The target is an N-acetyltransferase from Persicobacter.

Target sequence: MMEKRKIEQIHPVLCHRIRQQVMWPDQPLSFVQLDQDEEGIHHGYYTEDKLVGVLSWFFEDGKAQFRKFAVLPEFQSKGIGTELLTYGLDEMRRLSVKQVWCNARIEKSDFYTRFGLERTTERFQRKGKEYVIMRMNLT

Starting minibinder sequence: MKKFKLNPDKIGSKEFDKEYKKQRKEYYKQFESLLDKYNEKLLKQLRKEYKKEFAPLKTLYIKYLLKKK

All structures and binding outcomes here come from computed models of the complex, and none is measured.

Predicted binding after R47A+Y50H is far worse than that of the starting design, which stays the running best. In the binder's second helix, R47 forms salt bridges with target E8 and D49 and rests against target Y46, while Y50 covers target Q9, I10 and H11. The variant cannot be placed reliably on the target. Losing the positive charge and shrinking the ring may both contribute.

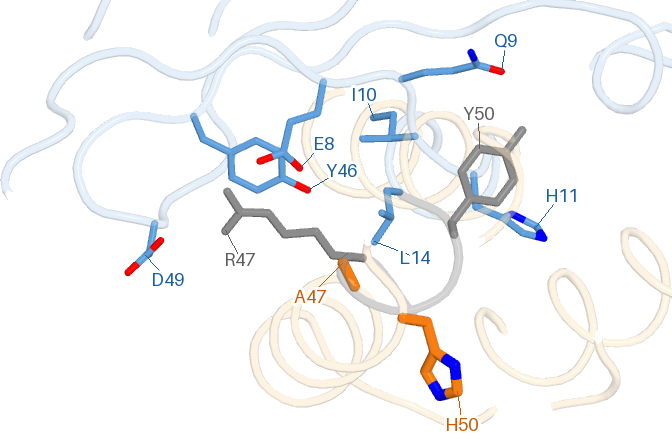
R47A+Y50H laid onto the earlier design's pose, with old side chains gray, new ones orange and target residues, including E8, H11 and D49, blue. Only one of the repeated predictions is pictured each time, with dashes for its possible hydrogen bonds; the text counts only contacts that most of the models share.

If the binder undergoes L46H+I62P, its complex is predicted to form far less readily. Binder L46 lies against target H11 and L14, and binder I62 against target I41 and F59. The model finds no dependable arrangement for the variant. Histidine brings polarity to a hydrophobic contact, and proline probably distorts helix 2, so either could be responsible.

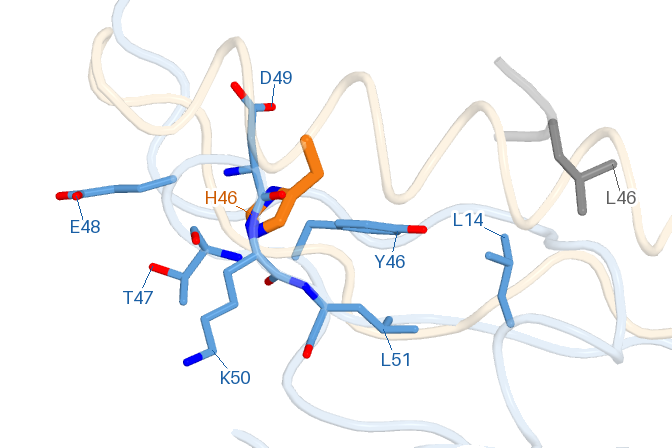
L46H overlaid on the earlier design's pose, with target L14, Y46 and D49.

Taken as a pair, R24K+A55Q appears to disfavor binding in the model. In helix 1, binder R24 leans on target E38 and forms a salt bridge with it, whereas lysine pairs with target E39 instead. Binder Q55 still touches target Q9 but lacks the backbone hydrogen bond that A55 makes there. A new hydrogen bond from binder Y50 to that glutamine does not seem to compensate.

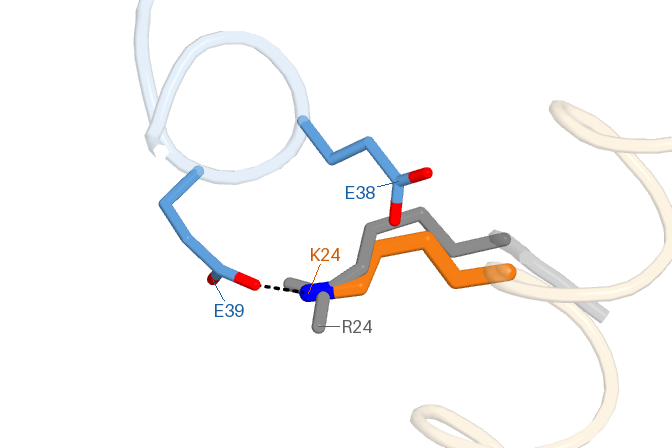
R24K with target E38 and E39.

If F31A+Y50R is made, binding is expected to be far poorer. Binder F31 and Y50 meet target H11 from different helices, and the variant removes both aromatic rings. Its placement is too uncertain to read new contacts from, but the result suggests that this target loop prefers broad ring surfaces to a methyl group and a flexible cation.

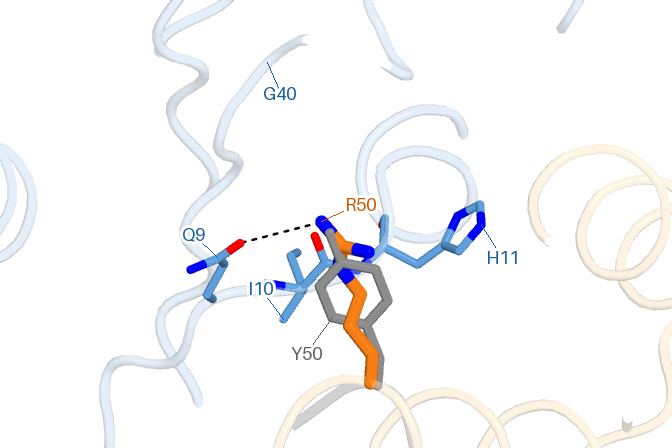
Y50R with target Q9, I10, H11 and G40.

The A55Q+K58T variant is predicted to bind much less strongly. Binder A55 sits close against target Q9, and binder K58 donates hydrogen bonds to the backbone of target E38 and G40. No trustworthy complex emerges. Threonine is probably too short to replace lysine, and A55Q has now appeared in two unfavorable pairs, though never alone.

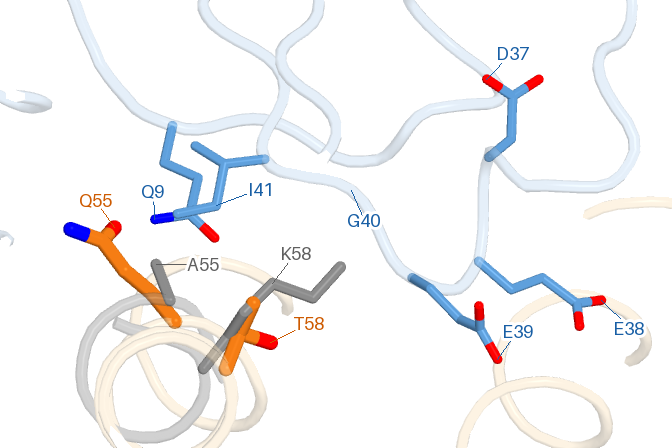
K58T and A55Q with target Q9, E38, G40 and I41.

Computed binding after Y50Q+I62M is far worse than that of the running best. Glutamine removes the binder ring that covers target Q9 to H11, while methionine puts a more flexible chain where isoleucine meets target I41 and F59. Poorer shape matching at either patch is plausible, but the variant has no well-defined binding position in which to check this.

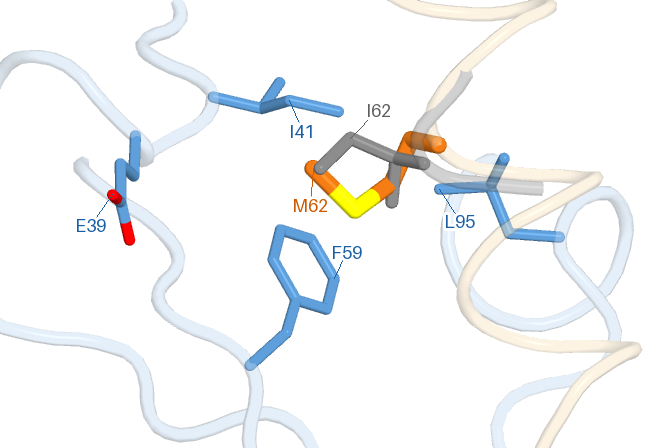
I62M with target I41, F59 and L95.

With Y28Q+K51A, the complex is predicted to form far more readily, and this variant becomes the running best. Binder Y28 in helix 1 touches target H11, P12 and E38, whereas the smaller Q28 concentrates on H11 and adds a hydrogen bond to it. In helix 2, K51A gives up a salt bridge with target E8, leaving alanine only grazing E8 and Q9.

Contacts shift along helix 1. Binder F31 gains target V13 and L14, and binder L35 trades target H16 for L14, while binder Y27 and Y38 leave target H11 and R17, respectively. Removing the bulky tyrosine may let the helix settle onto the hydrophobic V13 and L14, although neither mutation is tested separately.

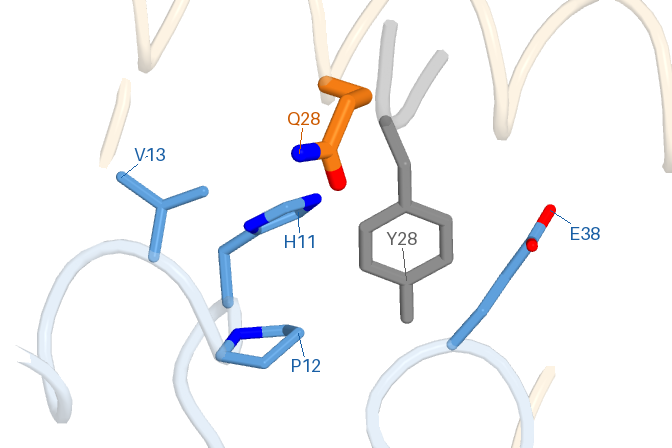
Y28Q with target H11, P12, V13 and E38.

Added to this new running best, L35A+Y50F appears to disfavor predicted binding strongly. Binder L35 spans target V13 and L14, but alanine reaches only V13. Binder L43 and R47 also lose target L14, and binder K44 loses a salt bridge with target D49. F50 keeps a ring against target I10 and H11 and adds Q9. Uncovering L14 is a plausible cost, though the missing tyrosine hydroxyl may matter too.

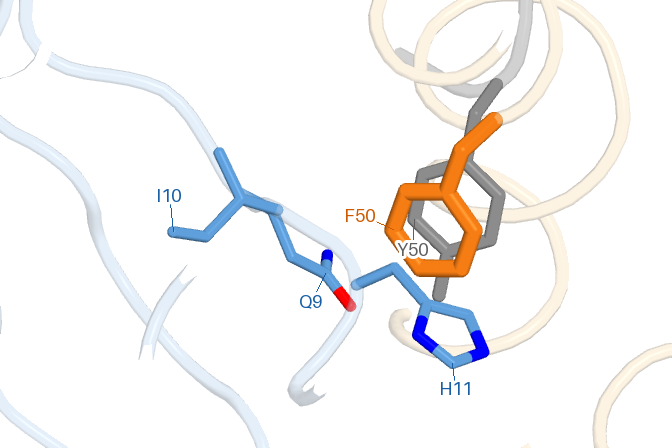
Y50F with target Q9, I10 and H11.

If R47Y+A55I is made, modelled binding is far poorer. Binder R47 pairs with target E8 and D49 while lying along target L14 and Y46, and tyrosine cannot supply its charge. The branched isoleucine may crowd the close approach of binder position 55 to target Q9. Both ideas rest on the old contacts, since the variant does not dock convincingly.

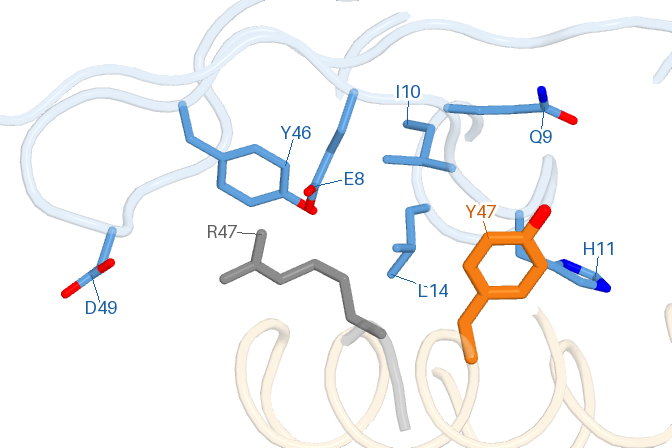
R47Y with target E8, L14, Y46 and D49.

The K58H+I62F variant probably binds much less strongly, according to the prediction. Binder H58 keeps the hydrogen bond to the backbone of target G40 but loses the one to E38. Binder F62 stays on target F59 but leaves I41, and both new rings touch target E39. Farther off, binder Q28 loses its hydrogen bond to target H11, and binder L43 and R47 lose target L14. The rings may be shifting the whole binder.

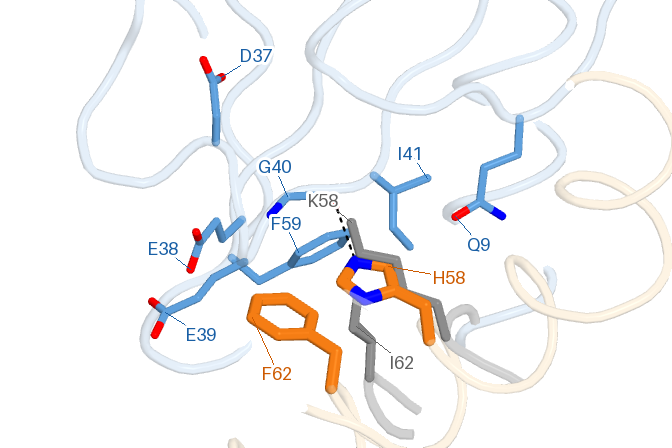
K58H and I62F with target E38, E39, G40, I41 and F59.

Predicted binding after F31L+R47N is far worse than that of the running best. Binder F31 now covers target H11, V13 and L14, and leucine offers less surface for that job. Asparagine is short and neutral, so it cannot reproduce the salt bridges from binder R47 to target E8 and D49. The model leaves the variant's position unresolved.

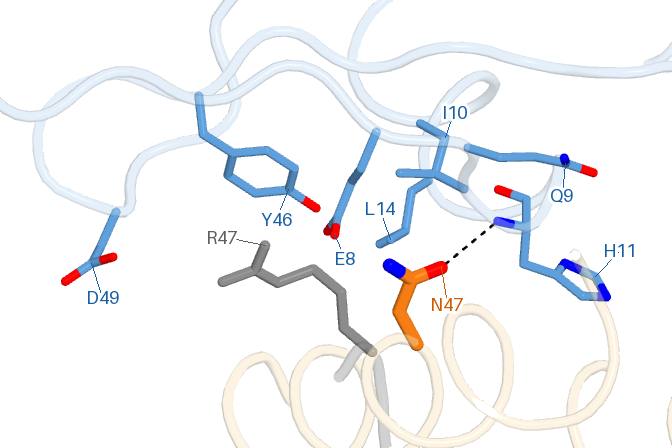
R47N with target E8, L14, Y46 and D49.

If the binder undergoes K37A+K69Q, its complex is expected to form more readily, and both mutations join Y28Q+K51A in the running best. Binder position 37 in helix 1 has no persistent target contact as lysine or alanine. The terminal K69 has none either, but Q69 rests on target D61 and hydrogen-bonds to the backbone of D61 and G62. Fastening the binder's tail to this loop is the visible explanation, although an indirect contribution from helix-favoring A37 cannot be excluded.

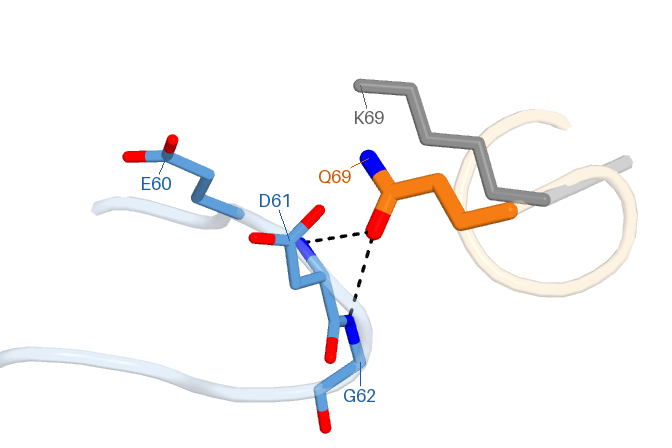
K69Q with target E60, D61 and G62.

Taken together, R24I+F31H appears to disfavor binding heavily in the model. Binder I24 still touches target E38 but cannot form a salt bridge. Binder H31 hydrogen-bonds to target H11 while giving up V13 and L14, and binder L35 also loses L14. Binder Y27, L35 and Y38 regain their starting contacts with target H11, H16 and R17. The added polar bond seems a poor exchange for the lost charge pair and hydrophobic cover.

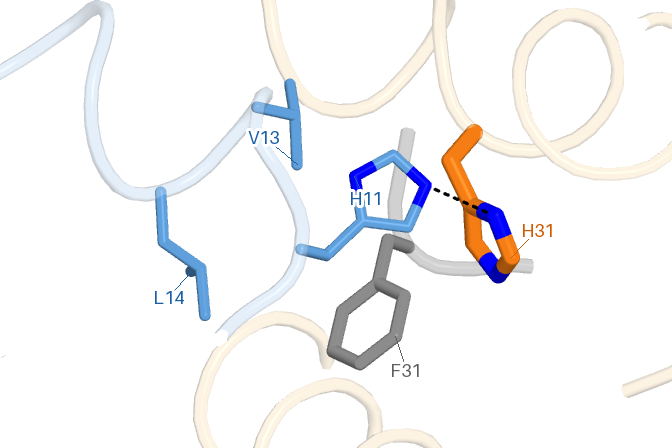
F31H with target H11, V13 and L14.

If Y38W+I62D is made, binding is predicted to be far poorer. In the binder's connecting loop, W38 lies against target R17, which tyrosine only brushes, and binder E40 gains a salt bridge to that arginine. However, binder D62 loses target F59 and scarcely reaches I41, and the backbone hydrogen bond from binder A55 to target Q9 disappears. A carboxylate facing this hydrophobic patch likely outweighs any gain around R17.

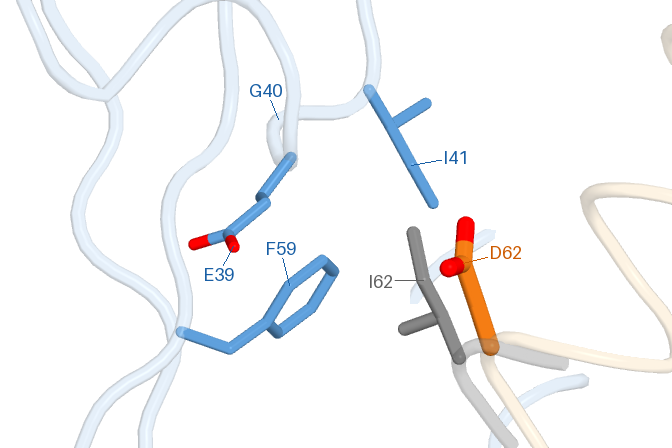
I62D with target E39, G40, I41 and F59.

The K58Y+L66Q variant is expected to bind less strongly. Binder Y58 hydrogen-bonds to the backbone of target E39 and G40, rather than E38 and G40, and rests on G40 and I41. Binder Q66 retains target F59 but loses the contact leucine makes with target G62. Binder A55 also loses its backbone bond to target Q9. Tyrosine may partly fill the role of lysine, which could explain a milder loss than in the other position 58 variants, although the accompanying mutations differ.

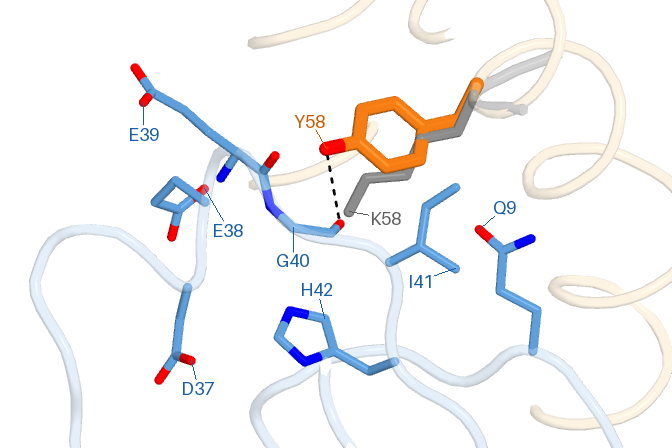
K58Y with target E38, E39, G40 and I41.

Modelled binding after Y50V+A51N is far worse than that of the running best. Binder Y50 covers target I10 and H11, whereas valine makes no lasting contact. Binder N51 adds a hydrogen bond to the backbone of target Q9, but binder L35 loses target V13, and binder K63 loses its bond to the backbone of target R94. Valine is probably too small to fill the space left by the ring.

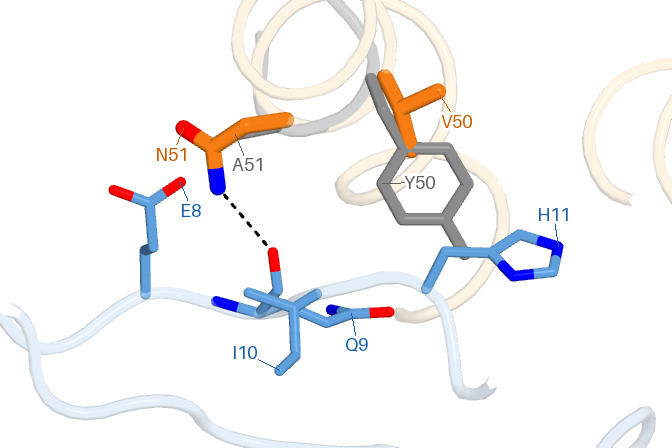
A51N and Y50V with target E8, Q9, I10 and H11.

The best design overall carries Y28Q+K37A+K51A+K69Q. Its interface is modelled with confidence, and it is predicted to bind far better than the start.

Final sequence: MKKFKLNPDKIGSKEFDKEYKKQRKEYQKQFESLLDAYNEKLLKQLRKEYAKEFAPLKTLYIKYLLKKQ

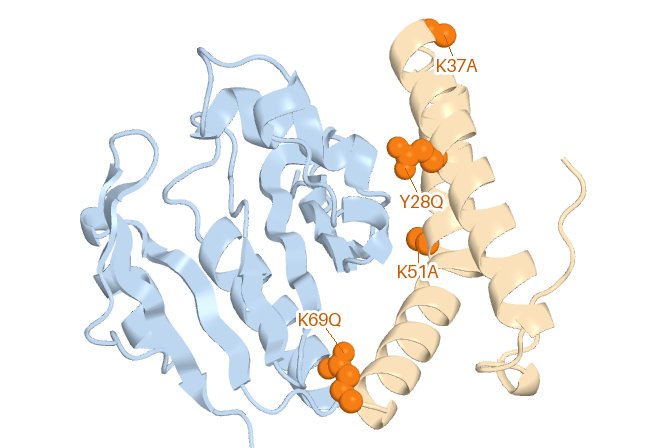
The whole final complex, with the target pale blue, the binder pale orange and side chains that differ from the start as orange spheres.

The predictions favor a binder that covers target I10, H11, V13 and L14 with aromatic and aliphatic side chains: phenylalanine at binder position 31, leucine at 35 and 43, and tyrosine at 50, with the slimmer glutamine at 28. A second hydrophobic patch, at target I41 and F59, suits binder I62 and L66. The target's acidic residues favor long cations, with binder R24 at target E38 and binder R47 between target E8 and D49, although the salt bridge from binder position 51 is dispensable. Hydrogen bonds complete the interface, from the backbone of a small binder A55 to target Q9, from binder K58 to the backbone of target E38 and G40, and from binder Q69 to that of target D61 and G62.

The predictions disfavor variants that replace binder Y50, neutralize R47, shrink F31 or L35, enlarge A55, shorten K58, or swap I62 even for another hydrophobic residue. New polar contacts do not appear to repay lost hydrophobic cover. Because every variant changes two residues at once, each preference at a single position remains an inference.